Engineer: The target is a Gp16 family phage-associated protein from Pseudomonadota, possibly a single domain of it: MSALTKPIRSPEEVRADFERRGKTIRQFAREIGVSDRIVYEVLRGRFKGRRGQAHKAAVLLGLKDGVVEE

The starting binder is a nanobody, numbered sequentially along the chain: EVKLVESGGGLVQPGGSLRLSCAASGSTIRLLVMGWYRQTPGKQRDLVADIFDDGSTAYGDSVKGRFTISRDNTKNTVYLQMNSLKPEDTAVYYCYGLTDTGRDYWGQGTQVTVSS

A model of the two together, with the target as the first chain:
Amino acid sequence: MSALTKPIRSPEEVRADFERRGKTIRQFAREIGVSDRIVYEVLRGRFKGRRGQAHKAAVLLGLKDGVVEE
Amino acid sequence: EVKLVESGGGLVQPGGSLRLSCAASGSTIRLLVMGWYRQTPGKQRDLVADIFDDGSTAYGDSVKGRFTISRDNTKNTVYLQMNSLKPEDTAVYYCYGLTDTGRDYWGQGTQVTVSS
């Protein structure tokens, strides 16, 4: 039941959106059920988001096109 | 606005030690992450170590066991204890900070040179 638009964003665009919405990395991580460190490292480009929590974070941040199951 | 100021760099012999410090000024902003990156000419900046406000740490593979990162949240200061220094540790070391909304800050860098 997920249909994803193709919203590939740069890390800078993601950070600007956090500022605009007044949302923190910690709040986002808790909302999606991943660690703060994973979200941070995905935003810094240290993980490609190929599996697990890194994949989930990258897709939900809009950095990667993909499907997050469950 | 956050400003990061490094200190403690210098020239040291192989096998020696240095301690780097970095203080964040203008610090009404809580920093989620503080840390250190290093860069040699012609290469990208590489993670040396970082530490979250809860004390969790990460290290680059080449420094594990030799370097120790710590922070003092009351002073918004991060420290890097560098032991058993090798010539390949020669680089400019940059302090790094990340706010809880994802905005990052970099220091101007401090030179560390390891040579006989």

Analyst: The structures and binding outcomes here are all predicted from modeled complexes, not measured.

Engineer: Does Gly102→Ser in the binder's CDR3 help or hurt?

Analyst: Neither, by prediction. Glycine only grazes the target's Arg15 and Ile25. Serine rests against both and hydrogen-bonds to the Arg15 backbone, while the binder's Thr101 meets target Gly22. The added contacts bring no clear gain, so the starting sequence remains the working design.

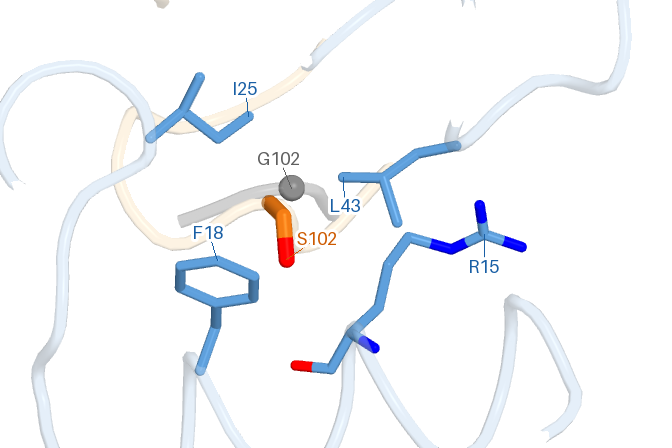
Gly102→Ser is shown near target Arg15, Phe18, Ile25 and Leu43, with the old residue in gray, the new one in orange and target residues in blue. Only one of the repeated predictions is pictured each time, with dashes for its possible hydrogen bonds; only those that persist from model to model count as bonds in the text.

Engineer: After Asp104→Gln, also in CDR3, how well does the nanobody bind?

Analyst: Probably about as well as before. Aspartate forms a salt bridge with target Arg44, whereas neutral glutamine lies against target Arg15. The binder's Ser56 also loses its backbone hydrogen bond to target Arg37. The salt bridge seems dispensable, but with nothing gained, Asp104 stays.

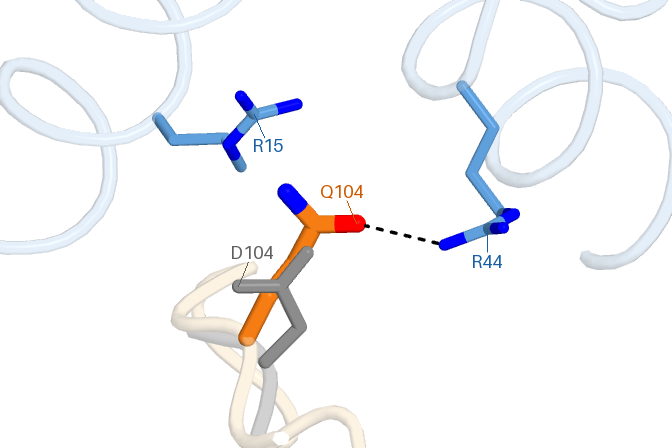
Asp104→Gln is shown with target Arg15 and Arg44.

Engineer: Can the Leu98→Met variant out-bind the working design?

Analyst: Yes, it is predicted to. Both side chains pack from CDR3 against Tyr40, on a target helix, so a new partner doesn't explain the gain. Methionine is longer, unbranched and more flexible, and may settle more comfortably against the ring. Met98 is carried forward.

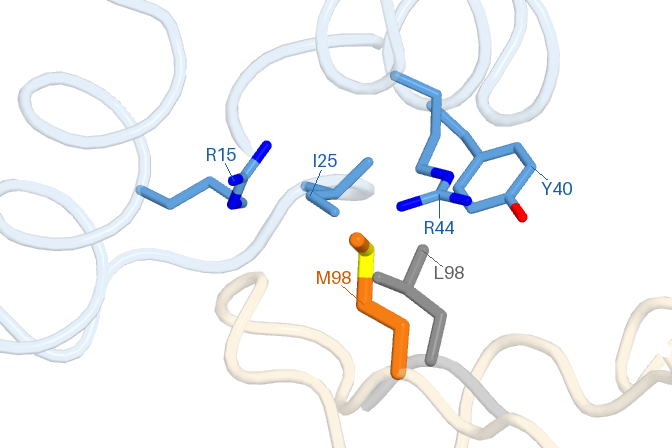
Leu98→Met is shown among target Arg15, Ile25, Tyr40 and Arg44.

Engineer: Would you expect Phe52→Leu in CDR2 to loosen the binder's hold?

Analyst: No, the modeled hold tightens. Leucine covers the same helical patch as phenylalanine: target Asp36, Arg37 and Tyr40. Meanwhile, the binder's framework Tyr37 gains a hydrogen bond to target Arg46, and its Asp50 packs against and hydrogen-bonds to target Tyr40. Removing the bulky ring may let these neighbors approach more closely. Leu52 joins the working design.

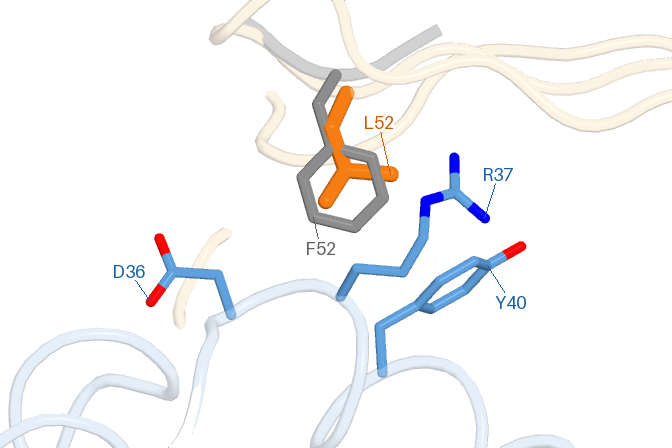
Phe52→Leu is shown beside target Asp36, Arg37 and Tyr40.

Engineer: Will Ser56→Glu, further along CDR2, let the binder engage more strongly?

Analyst: No, less strongly, according to the prediction. Serine hydrogen-bonds to target Arg37 through both backbone and side chain. Glutamate keeps the backbone bond and adds packing and a salt bridge there. However, the binder's Tyr37 loses its hydrogen bond to target Arg46, and its Asp50 loses a salt bridge to that same arginine. The local gain apparently costs more elsewhere, so Ser56 stays.

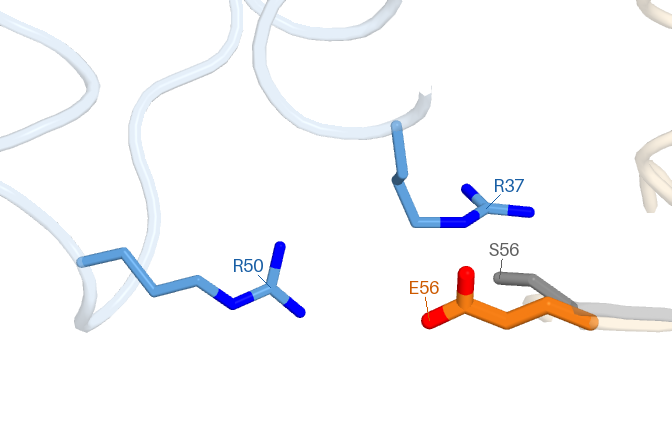
Ser56→Glu is shown with target Arg37 and Arg50.

Engineer: Can you tell me whether Thr28→Ser in CDR1 damages the interface?

Analyst: No, binding likely holds. Neither residue makes lasting contact with the target, so dropping a methyl group has little to affect. The working design keeps Thr28.

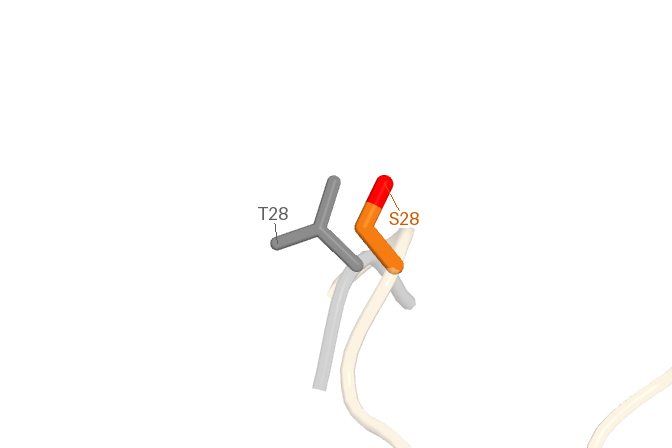
Thr28→Ser is shown with no target residue near enough to draw.

Engineer: Does Leu52→Ile help or hurt?

Analyst: It is predicted to hurt. Leucine spans target Asp36, Arg37 and Tyr40, but isoleucine reaches only Arg37, and the binder's Asp50 loses its salt bridge to target Arg46. The two side chains are the same size, but isoleucine branches nearer the backbone, which probably suits this patch less well. Leu52 stays.

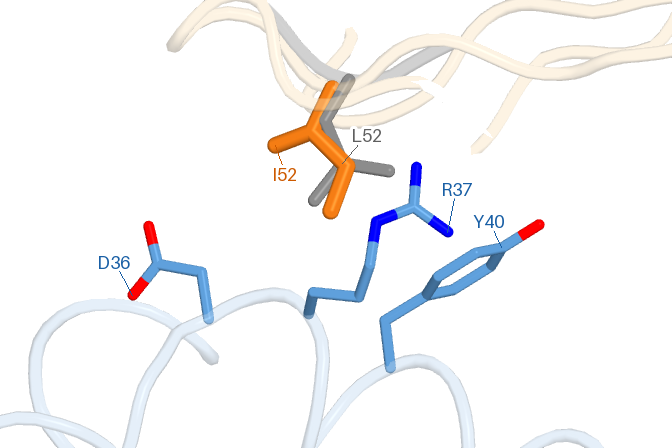
Leu52→Ile is shown beside target Asp36, Arg37 and Tyr40.

Engineer: After Asp100→Asn + Gly102→Ala in CDR3, how well does the nanobody bind?

Analyst: Probably better than before. Asparagine retains aspartate's packing on target Thr24 and its backbone-to-backbone hydrogen bond with Ile25, and adds hydrogen bonds to the backbone of Ile25 and Arg26. Alanine sits against target Arg15 and Phe18, where glycine only brushed Arg15 and Ile25. The binder's Thr101 shifts from target Phe18 to Gly22, and its Asp104 gains a salt bridge to Arg15. Both replacements are carried forward, though this design cannot separate their contributions.

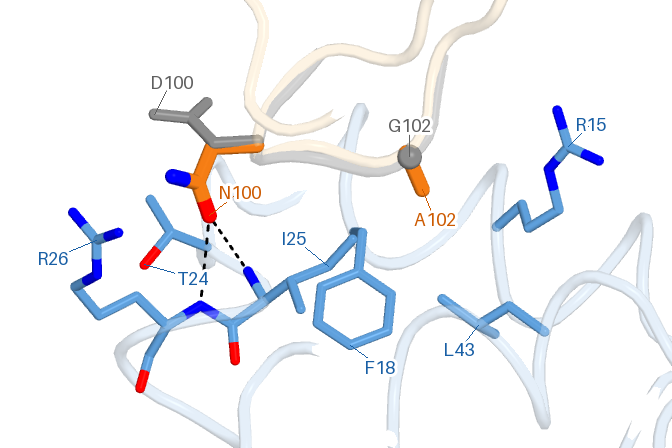
Asp100→Asn + Gly102→Ala is shown with target Arg15, Phe18, Thr24, Ile25, Arg26 and Leu43.

Engineer: On this background, can the Thr28→Ser variant out-bind the working design?

Analyst: No, the prediction is a tie. Position 28 still has no stable target contact with either side chain. The binder's Thr101 slips off target Gly22 without apparent cost, and Thr28 is retained.

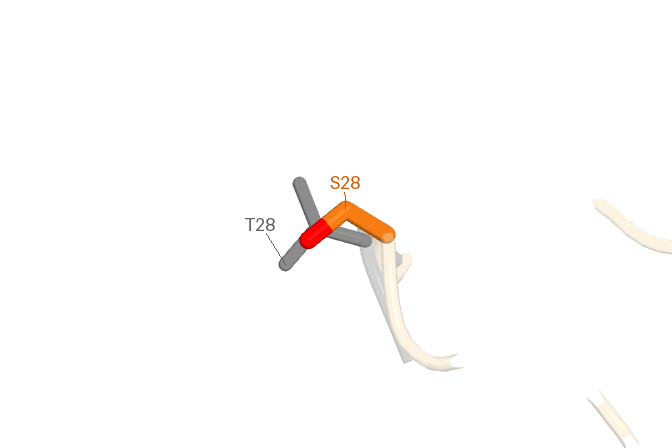
Thr28→Ser is shown with no target residue within drawing range.

Engineer: Would you expect Thr57→Asp in CDR2 to loosen the hold?

Analyst: No, the predicted hold is about the same. Threonine only skims target Arg37, and so does aspartate. No salt bridge forms despite the opposite charges, so Thr57 stays.

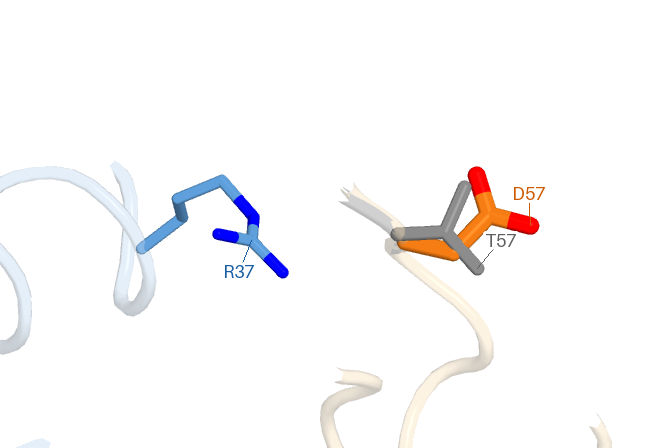
Thr57→Asp is shown near target Arg37.

Engineer: Will Leu52→Phe let the binder engage more strongly now?

Analyst: No, the modeled binding is weaker. Phenylalanine touches target Asp36, Arg37 and Tyr40 just as leucine does, but the binder's Asp50 suffers. It loses its hydrogen bond and packing with Tyr40 and its salt bridge with Arg46, and ends up near the like-charged target Glu41. This supports the idea that the ring hinders its neighbor. Leu52 remains.

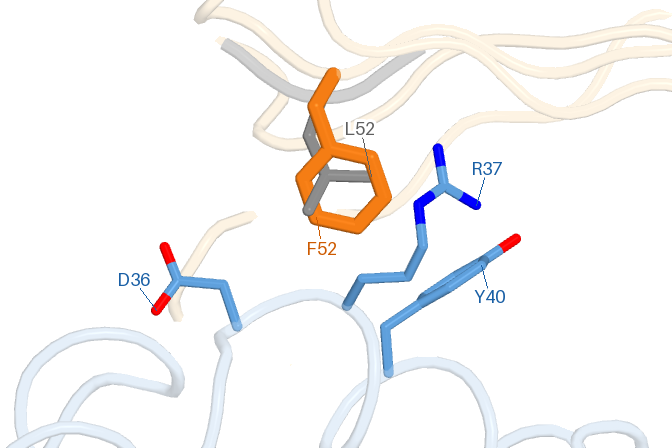
Leu52→Phe is shown beside target Asp36, Arg37 and Tyr40.

Engineer: Does Thr57→Ala damage the interface?

Analyst: No, binding likely holds. Alanine, like threonine, hardly meets target Arg37. An unfavorable approach between the binder's Asp54 and target Asp36 disappears, without a clear benefit. Position 57 seems tolerant, and the working design is unchanged.

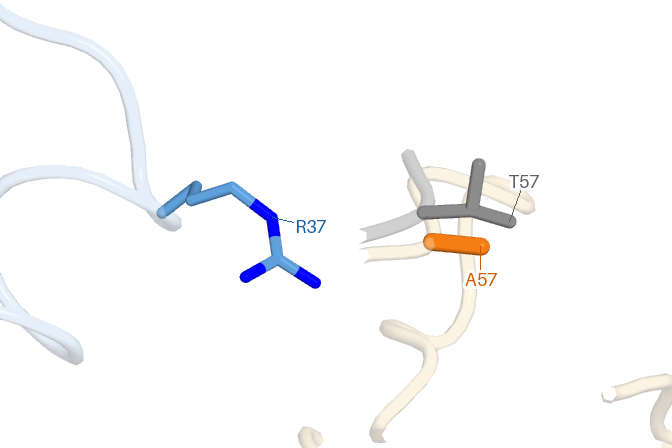
Thr57→Ala is shown near target Arg37.

Engineer: Does Val33→Ala in CDR1 help or hurt?

Analyst: Neither, in the prediction. The smaller alanine still leans on target Tyr40, as valine does. The binder's Asp50 loses its hydrogen bond and packing with that tyrosine, and its Asp104 loses a salt bridge to target Arg44, so the contacts alone don't explain the tie. Val33 is kept.

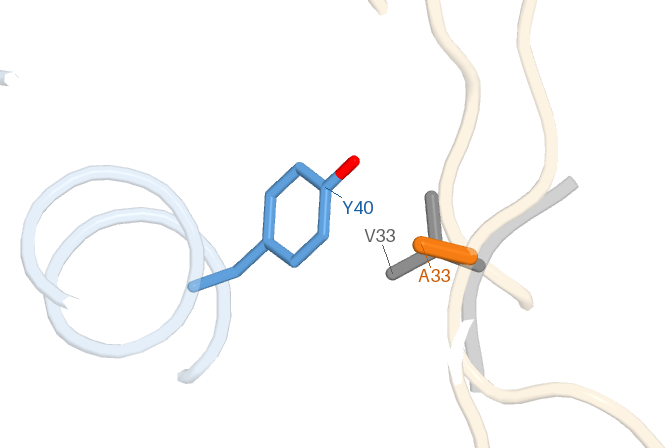
Val33→Ala is shown against target Tyr40.

Engineer: After Asn100→Glu, how well does the nanobody bind?

Analyst: Probably about as well as before. Glutamate preserves the packing on target Thr24 and the backbone pairing with Ile25, but lacks asparagine's extra hydrogen bonds to the Ile25 and Arg26 backbone. That suggests those extras add little. Asn100 stays in the working design.

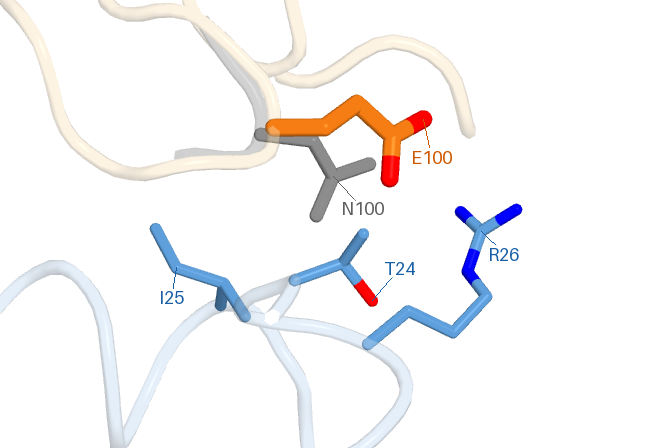
Asn100→Glu is shown with target Thr24, Ile25 and Arg26.

Engineer: Can the Leu32→Trp variant, in CDR1, out-bind the working design?

Analyst: Yes, the prediction says it can. Leucine packs against target Ile25, yet tryptophan has no persistent target contact, so the benefit appears indirect. The binder's Met98 now reaches target Ile25 and Leu43, its Tyr37 rests on target Arg44, and its Asp54 no longer sits close to target Asp36. In exchange, target Tyr40 loses its hydrogen bond with Asp50 and its packing with Leu52. The large ring may reseat the loops so that methionine covers more hydrophobic surface. Trp32 is carried forward.

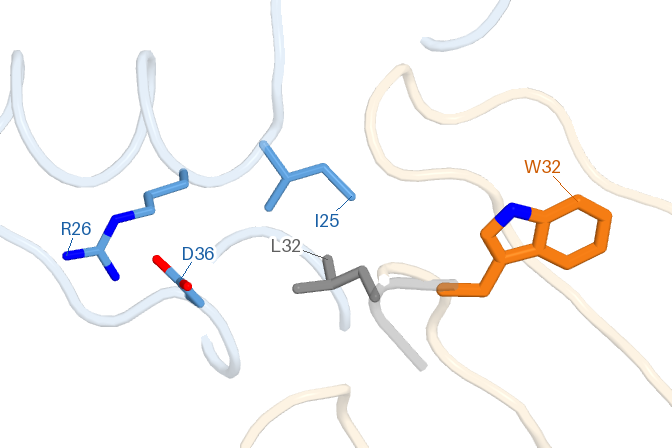
Leu32→Trp is shown with target Ile25, Arg26 and Asp36.

Engineer: Would you expect Ala102→Pro to loosen the hold?

Analyst: Yes, the predicted hold is far looser. Proline keeps alanine's contacts with target Arg15 and Phe18 and adds Ile25, while the binder's Asn100 regains Thr24. But its Thr101 loses both a backbone-to-backbone hydrogen bond with target Glu19 and its packing on Gly22, and Met98 leaves Ile25. Proline restricts the backbone and has no amide hydrogen, so it plausibly distorts a loop that accommodates glycine, serine and alanine. Ala102 stays.

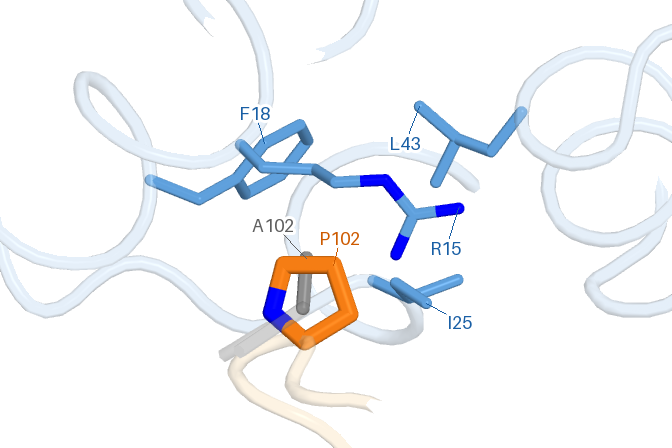
Ala102→Pro is shown among target Arg15, Phe18, Ile25 and Leu43.

Engineer: Will Asn100→Asp let the binder engage more strongly?

Analyst: Yes, stronger binding is predicted. On this background, both residues make just the backbone pairing with target Ile25, though with aspartate the binder's Ala102 also packs against Ile25. A negative charge might suit this arginine-rich surface, but no salt bridge forms and glutamate gave no gain earlier, so the cause is uncertain. The result suggests that alanine drove the earlier paired improvement, although the background has since changed. Asp100 is adopted.

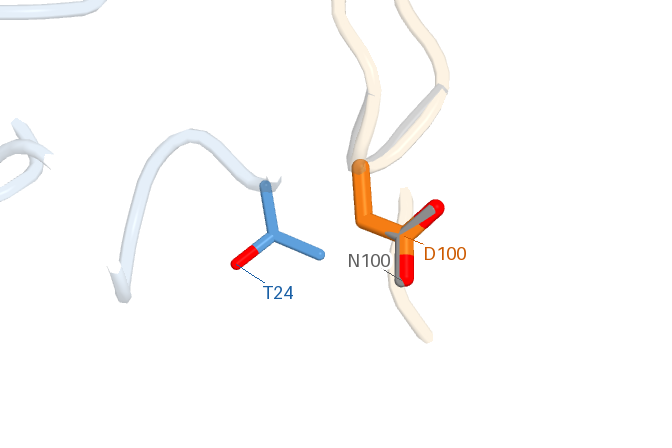
Asn100→Asp is shown near target Thr24.

Engineer: Which design is best overall?

Analyst: The one carrying Leu32→Trp + Phe52→Leu + Leu98→Met + Gly102→Ala, with position 100 back at its original aspartate. It is predicted to bind far better than the start, with a confidently modeled interface: EVKLVESGGGLVQPGGSLRLSCAASGSTIRLWVMGWYRQTPGKQRDLVADILDDGSTAYGDSVKGRFTISRDNTKNTVYLQMNSLKPEDTAVYYCYGMTDTARDYWGQGTQVTVSS

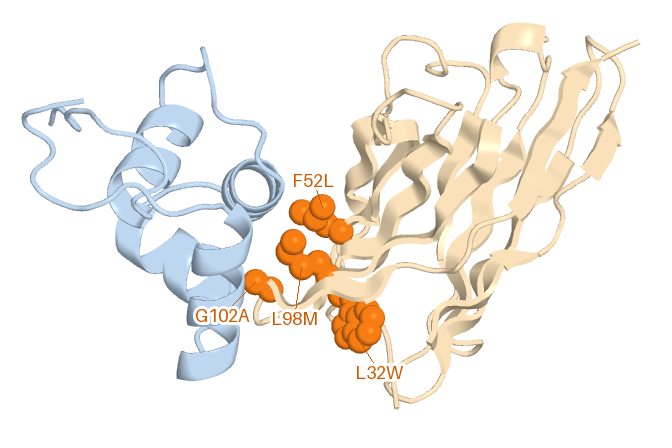
The final complex is shown with the target in pale blue, the binder in pale orange and the side chains that differ from the start as orange spheres.

Engineer: What does this target want from a binder?

Analyst: The predictions favor well-fitted hydrophobic side chains against its helices. A flexible methionine at binder position 98 spans target Arg15, Ile25, Tyr40, Leu43 and Arg44. Leucine at 52 covers Asp36 and Arg37, and a small alanine at 102 fits against Arg15, Phe18 and Ile25. The binder's Val33 adds packing on Tyr40, and its Tyr37 and Tyr96 on Arg44, while tryptophan at 32 seems to help indirectly.

Around that core, the modeled interface pairs the binder's Asp50 with target Arg37 and Arg46, Asp53 with Arg26, and Asp104 with Arg15. Backbone hydrogen bonds link the binder's Ser56 to target Arg37, Asp100 to Ile25, and Thr101 to Glu19. Positions 28 and 57 appear to matter little.

The predictions disfavor phenylalanine or isoleucine at 52, glutamate at 56 and, above all, proline at 102. Each comes with lost contacts elsewhere in the binder, so an added salt bridge or packing contact is best judged alongside what happens to its neighbors.